Nanobody variants against a MerR family regulator

The target was a MerR family transcriptional regulator from Micrococcales, possibly a single domain of the full protein.

Target sequence: MYAISVAAELVGTGQQNLRLYERKGLLEPGCTEGGTRRYSEEDLVTLRRIAELLAQGLNLSGISLVLSLETENTALKNELTHHRARTSTQRRPRADTNADTRGPPQT

Starting nanobody (VHH): QLQLVESGGGLVQAGGSMRLSCAASRNVDFRAMGWHRQAPGKQRELVAKIQLDHTFYADSVKGRFTISRDNTKNTVYLQMNSLKVEDTAVYYCAAYNPSNLEYHWGQGTQVTVSS

The predicted pose of the binder on its target:
Amino acid sequence: MYAISVAAELVGTGQQNLRLYERKGLLEPGCTEGGTRRYSEEDLVTLRRIAELLAQGLNLSGISLVLSLETENTALKNELTHHRARTSTQRRPRADTNADTRGPPQT
Amino acid sequence: QLQLVESGGGLVQAGGSMRLSCAASRNVDFRAMGWHRQAPGKQRELVAKIQLDHTFYADSVKGRFTISRDNTKNTVYLQMNSLKVEDTAVYYCAAYNPSNLEYHWGQGTQVTVSS
């Protein structure tokens, strides 16, 4: 876990940007009991992805869409892999095609 | 920590209308937000989803339900018209984290459509 100053330095952006990203819902960093923000390794991956997309010319609203689409795509790919593995390792008379159309799995 | 509180559920006659609200404890302007429902004995299903101005609806509710948001109130709405008995379910508000597979769920609100 990283303090905001360290996270900002590691990503190469200002602390005010990290606060902006949280305020807009692009990040959900953890916090201590005192309310001090802590950034995980996963948060740093997200911050670096945001920096890459900014460099490509996207604004924050466009970045939010790309991040959501990438997350949903990964979840669907994982679900498809699980379905194929279950189908190929089990002989069933009828395929179970109840693919999850309700969106990404709950955490 | 983001928290979601649903309201507006209850009993309604078939053919009637109802509006659900979901108040978020923090800004959700860029978040994908959605309504899911779970009828007794069934799996939870996506009903409607909104991110920015983009919306998605399950086929079973298209033309009858409308998802919308008021970012000044951190609130998402589900307007449900022409309600059918099969719409009876617990309705859950969801906020999606755009960078991982985590959802924040509300506690749910019961919607009961009587014939």

The site was mostly helical, taking in target Arg23 and Lys24, the loop from Gly25 to Glu28, a patch around Thr46 and a helix face running onward from Leu60. Residues were numbered sequentially along each chain, with no antibody numbering scheme. All structures and effects on binding were computed predictions, not measurements. Each mutant was made from, and compared with, the best design so far, called the reference.

The first mutant had arginine in place of Lys49, a CDR2 residue that formed a salt bridge with target Glu72. As a result of the swap, much predicted affinity was lost. The nanobody could no longer be placed reliably on the target. Since the charge was unchanged, the shape of lysine may have mattered. Lys49 stayed.

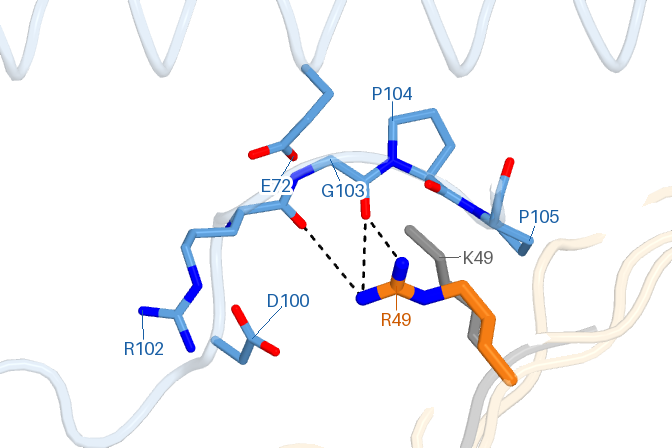
Arginine (orange) in place of Lys49 (gray), with target residues in blue, including Glu72, Arg102 and Pro104. These views use one predicted model apiece and draw its polar contacts as dashes; the description keeps to bonds found in a majority of the models.

Leucine in place of His54 changed a CDR2 residue that rested against target Leu65. As long as this swap was included, the binder was predicted to track the reference closely. Leucine met the same Leu65, suggesting that either side chain could cover this nonpolar spot. His54 was retained.

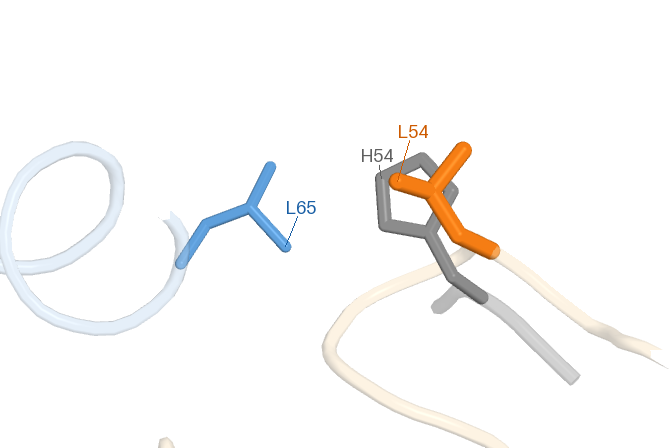
Leucine in place of His54, beside target Leu65.

The next mutant combined isoleucine in place of Val28 in CDR1 with valine in place of Pro98 in CDR3. Val28 had no lasting target contact, while Pro98 lay against target Leu26 and hydrogen-bonded through its backbone to Thr71. Together the swaps rendered the binder stickier in the prediction, and this became the reference. The pose shifted, and Val98 kept proline's contacts while adding target Leu67 and a backbone-to-backbone hydrogen bond with Ser68. Ile28 still had no steady partner. Valine's backbone NH, which proline lacks, may have helped, but neither swap was tested alone.

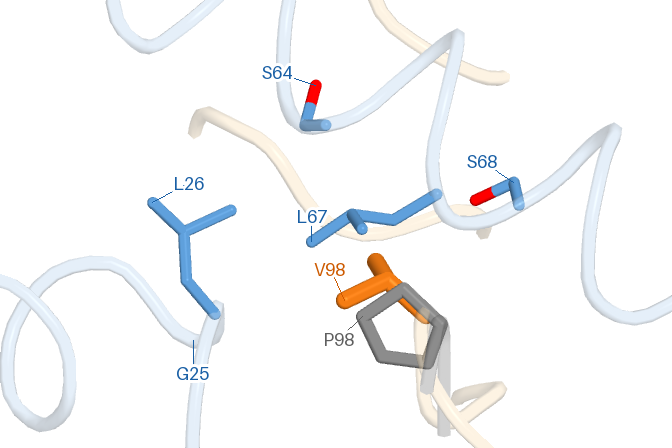
Valine in place of Pro98, with target Leu26, Leu67 and Ser68.

Glutamate in place of Asn27 altered a CDR1 residue that only grazed target Arg23 and Lys24. As a result, predicted affinity was lost, and Asn27 stayed. Glu27 formed salt bridges with both residues, but the pose moved and binder Val98 traded its backbone hydrogen bond with target Ser68 for simple packing. The new charge pairs perhaps failed to repay that disturbance.

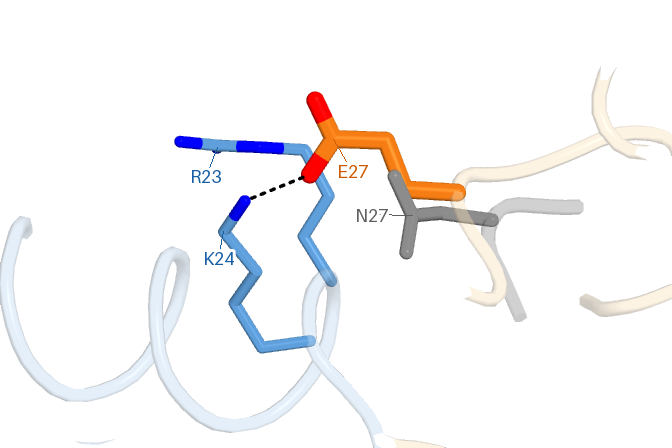
Glutamate in place of Asn27, with target Arg23 and Lys24.

Leucine in place of Phe30 came together with tyrosine in place of Arg31, both in CDR1. Phe30 sat among target Lys24, Leu60, Ser61 and Ser64, and Arg31 formed a salt bridge with target Glu28. With this pair included, the binder was predicted to fall far below the reference, and both swaps were dropped. No dependable pose emerged. Losing the ring, the charge or both could have been responsible.

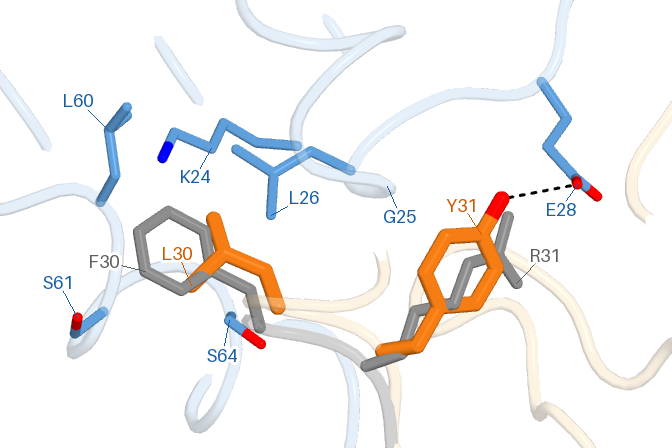
Leucine in place of Phe30 and tyrosine in place of Arg31, with target Lys24, Glu28, Leu60 and Ser64.

Valine in place of Phe30 was a single swap of the same ring, between target Lys24 and the Leu60 helix. It rendered the modelled binder far less sticky and was discarded. The binding geometry was again uncertain. A short, branched side chain probably could not span the two target segments that phenylalanine touched.

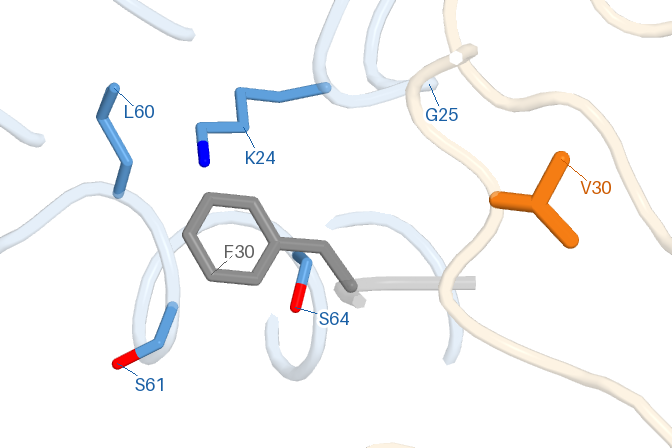
Valine in place of Phe30, laid onto the reference pose near target Lys24, Leu60, Ser61 and Ser64.

Glutamine in place of Arg31 changed the binder's salt-bridge partner for target Glu28. As a result of this swap, computed affinity fell, and Arg31 was kept. Gln31 only brushed target Gly25. Binder Arg26 took up a salt bridge with Glu28, while binder Leu101 lost contact with target Thr71. The substitute bridge apparently did not make up for the original.

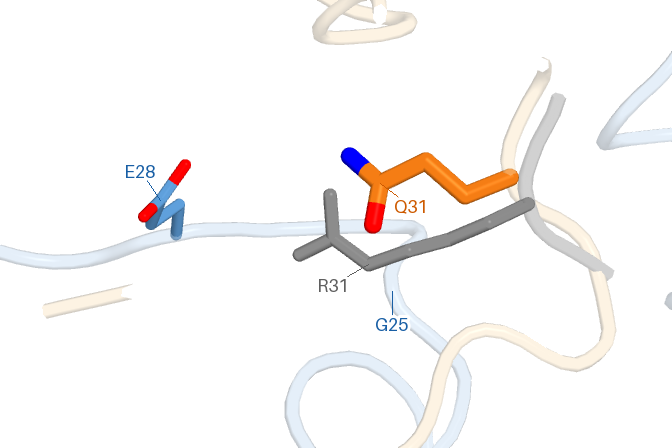
Glutamine in place of Arg31, with target Gly25 and Glu28.

Leucine in place of Tyr96 altered a CDR3 residue with no consistent target contact. As long as leucine was included, the binder was expected to outbind the reference, so the swap was carried forward. In a shifted pose, Leu96 lay against target Ser68 and Thr71. Binder Leu2 gained a backbone hydrogen bond to target Glu28, and Asn27 packed against target Arg23 and bonded to its backbone. Meanwhile, Val98 lost target Leu26 and its bond with Ser68, and Leu101 left target Ala75. The smaller side chain may have let the whole nanobody settle more favorably.

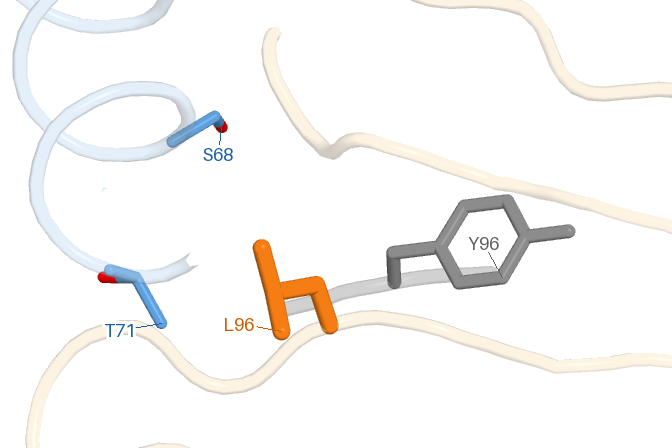
Leucine in place of Tyr96, with target Ser68 and Thr71.

Glutamine in place of Asn27 lengthened the CDR1 amide that now touched target Arg23 and hydrogen-bonded to its backbone. The swap rendered the binder no more or less sticky in the prediction and was not adopted. Gln27 kept the packing without the hydrogen bond, which suggested that the bond contributed little.

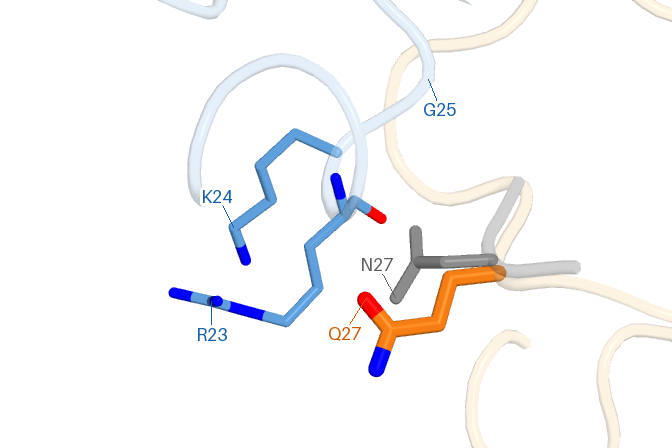
Glutamine in place of Asn27, with target Arg23, Lys24 and Gly25.

Another mutant paired isoleucine in place of Phe30 with proline in place of Leu101. Phe30 contacted target Lys24, Leu26, Leu60, Ser61 and Ser64 and shared a backbone hydrogen bond with Lys24. Leu101, in CDR3, leaned on target Thr71 and Thr74. As a result of the pair, predicted affinity dropped steeply, and the reference stood. No trustworthy pose was obtained. Removing the ring might have sufficed, as with valine, though proline could also have distorted CDR3.

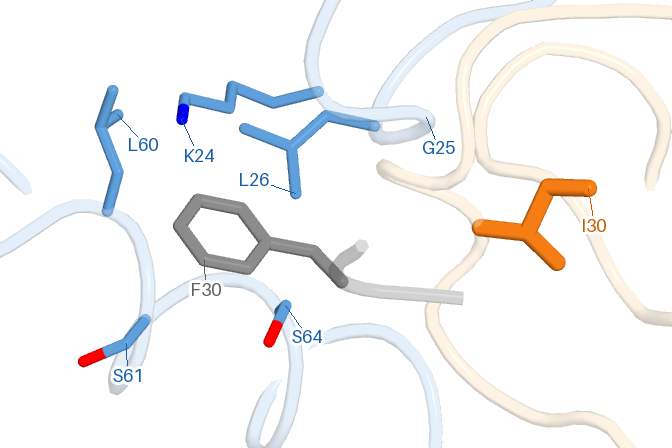
Isoleucine in place of Phe30, laid onto the reference pose near target Lys24, Leu26, Leu60 and Ser64.

Tyrosine in place of Asp29 changed a CDR1 residue that formed a salt bridge with target Lys24. With tyrosine included, the binder was predicted to outbind the reference and took over that role. The pose shifted and Tyr29 packed against Lys24. Binder Asn27 also reached Lys24, while losing its hydrogen bond to the target Arg23 backbone. An aromatic ring can cover lysine's long hydrocarbon stem, which may have been worth more than a charge pair competing with water.

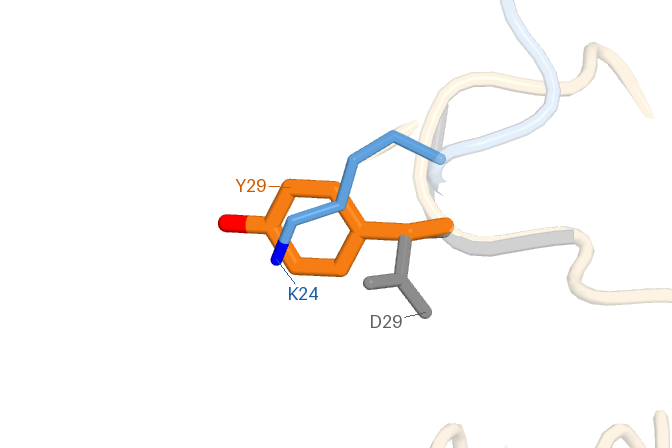
Tyrosine in place of Asp29, beside target Lys24.

Arginine in place of Asn100 altered a CDR3 position with no regular target partner. The swap rendered the modelled binder stickier and joined the reference. Arg100 made only glancing contact with target Ser40, and binder Leu101 lost target Thr74, so the contacts did not explain the gain. Longer-range attraction to target Glu28, Glu42 and Asp43 was one possibility.

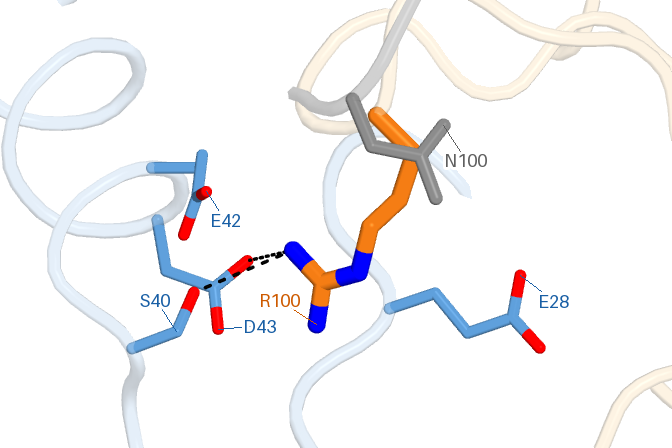
Arginine in place of Asn100, with target Glu28, Ser40, Glu42 and Asp43.

Isoleucine in place of Gln51 changed a CDR2 residue that touched target Leu65 and hydrogen-bonded to Ser68 and the backbone of Ser64. As a result, predicted affinity was lost, and Gln51 remained. Ile51 lay against Ser64 and Leu65 but made neither hydrogen bond. This serine-rich part of the helix seemed to prefer a polar partner.

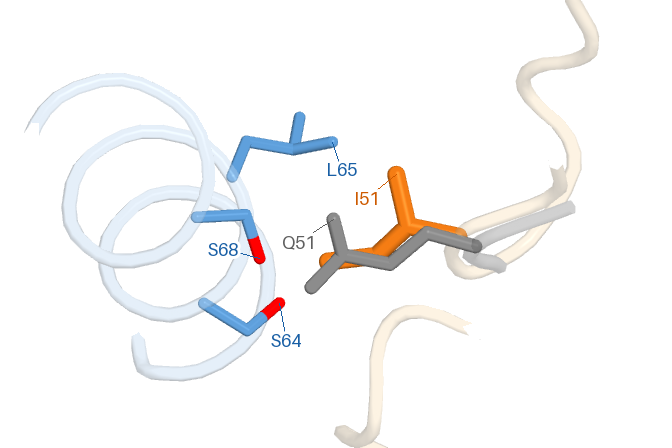
Isoleucine in place of Gln51, with target Ser64, Leu65 and Ser68.

Valine in place of Leu96 shortened the CDR3 side chain resting on target Ser68 and Thr71. As long as valine was included, the binder was expected to underperform the reference, so leucine stayed. Val96 reached only Thr71, the pose moved, and binder Arg31 lost a hydrogen bond to the backbone of target Gly25. Leucine appeared to offer a suitable size between valine and the earlier tyrosine.

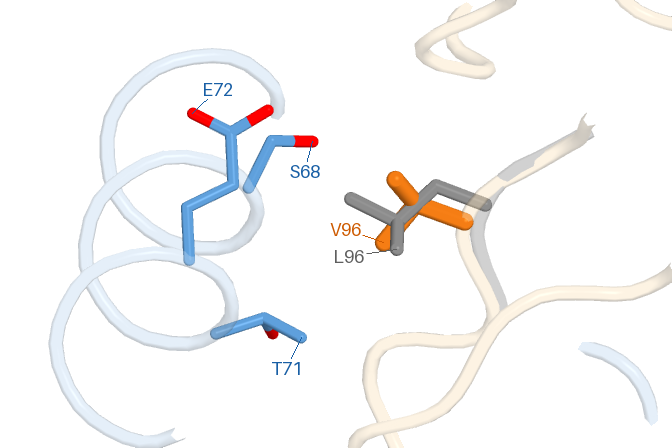
Valine in place of Leu96, with target Ser68, Thr71 and Glu72.

Glycine in place of Asn27 removed a side chain that lay against target Arg23 and Lys24. The swap left the binder about as sticky in the prediction, and the reference was unchanged. Gly27 skimmed those residues and Gly25, while binder Arg31 exchanged its hydrogen bond to target Gly25 for packing. As glutamine had suggested, the contacts of Asn27 were probably dispensable.

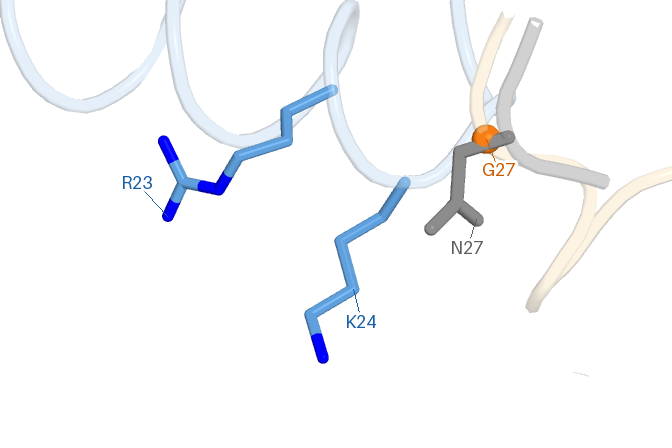
Glycine in place of Asn27, with target Arg23 and Lys24.

Arginine in place of Ser99 changed a CDR3 residue that touched target Glu42 and hydrogen-bonded to Thr46. As a result of the swap, a large amount of predicted affinity was lost, and serine was retained. Arg99 still touched Glu42 and gained a salt bridge with target Asp43 and a hydrogen bond to the Glu28 backbone. However, the Thr46 bond disappeared, the pose shifted, and binder Arg31 lost its bond to target Gly25. Making room for the long side chain probably cost more than its new bonds returned.

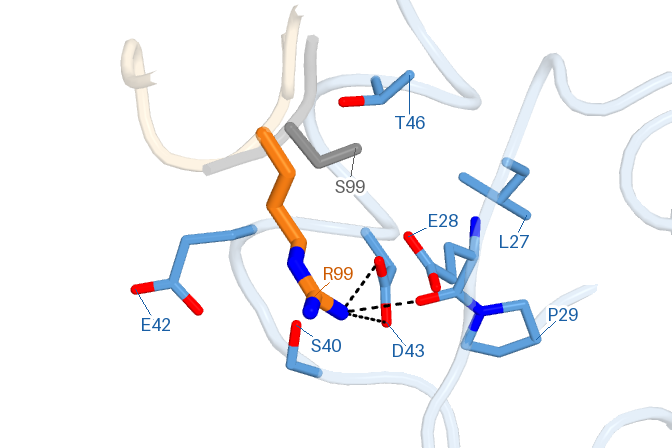
Arginine in place of Ser99, with target Glu28, Glu42, Asp43 and Thr46.

Asparagine in place of Phe30 put a small amide where the ring met target Lys24, Leu26, Leu60, Ser61 and Ser64. With asparagine included, the binder was predicted to trail the reference by a wide margin, and Phe30 stayed. Asn30 hydrogen-bonded to Ser61 and the Lys24 backbone and touched Ser64, but reached neither leucine. In the altered pose, binder Asn27 and Tyr29 lost their packing, although Arg26 gained a salt bridge with target Glu22. Polar bonds seemed unable to replace the ring's nonpolar contact.

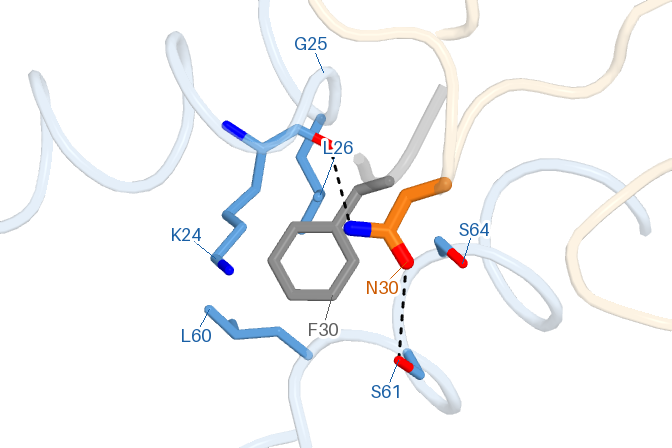
Asparagine in place of Phe30, with target Lys24, Leu26, Leu60, Ser61 and Ser64.

Tyrosine in place of Leu52 was combined with histidine in place of Ser99. Leu52, in CDR2, rested on target Ser61 and Leu65, while Ser99 touched target Glu42 and bonded to Thr46. The pair rendered the modelled binder far less sticky and was set aside. No reliable pose was available to inspect. Crowding at position 99 would have fitted the arginine result, but the tyrosine could also have been responsible.

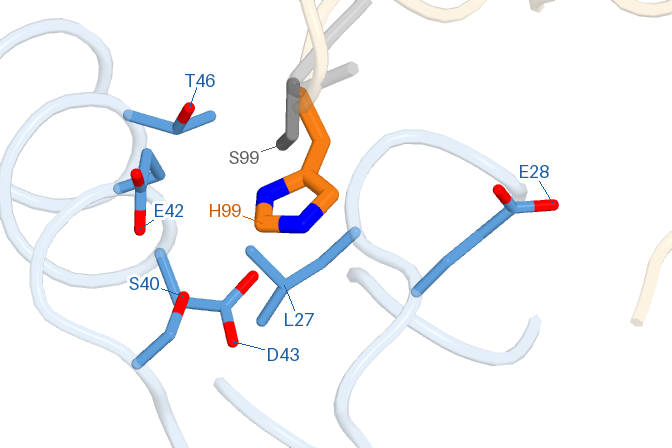
Histidine in place of Ser99, with target Ser40, Glu42, Asp43 and Thr46.

The best design overall carried isoleucine in place of Val28, tyrosine in place of Asp29, leucine in place of Tyr96, valine in place of Pro98 and arginine in place of Asn100. Its predicted binding was far better than that of the start, and its interface was modelled with confidence.

Final sequence: QLQLVESGGGLVQAGGSMRLSCAASRNIYFRAMGWHRQAPGKQRELVAKIQLDHTFYADSVKGRFTISRDNTKNTVYLQMNSLKVEDTAVYYCAALNVSRLEYHWGQGTQVTVSS

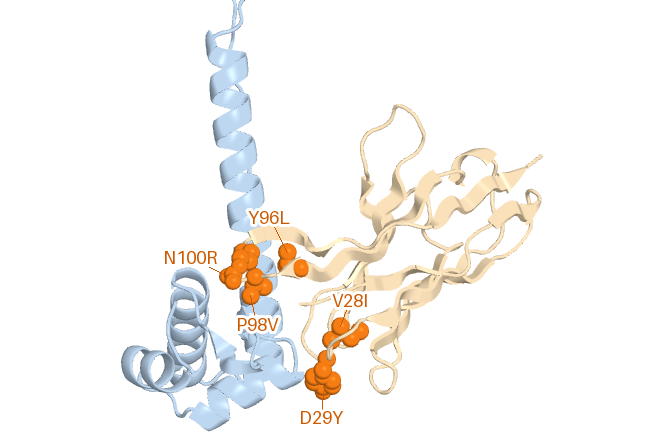
The whole final complex, with the target pale blue, the binder pale orange and side chains that differ from the start as orange spheres.

The predictions favored a binder that held both the target's Lys24 to Glu28 segment and the helix from Leu60 to Glu72. In CDR1, that meant phenylalanine at 30 to span the two, arginine at 31 to pair with target Glu28, and tyrosine at 29 against target Lys24. In CDR2, they favored lysine at 49 opposite target Glu72 and a hydrogen-bonding glutamine at 51 by target Ser64 and Ser68. Binder Leu52 and either histidine or leucine at 54 covered target Leu65. In CDR3, they favored leucine at 96, a small hydrogen-bonding serine at 99 and, for unclear reasons, arginine at 100. Valine at 98 was supported only in combination with isoleucine at 28.

The predictions argued against smaller, nonaromatic side chains at binder position 30, arginine at 49, bulk at 99, a shorter side chain at 96, and removal of the charge at 31 or the amide at 51. Position 27 tolerated the neutral residues tried, but not glutamate. New salt bridges were a poor guide on this target, since those at positions 27 and 99 came with a shifted pose, a hydrogen bond lost elsewhere and weaker predicted binding.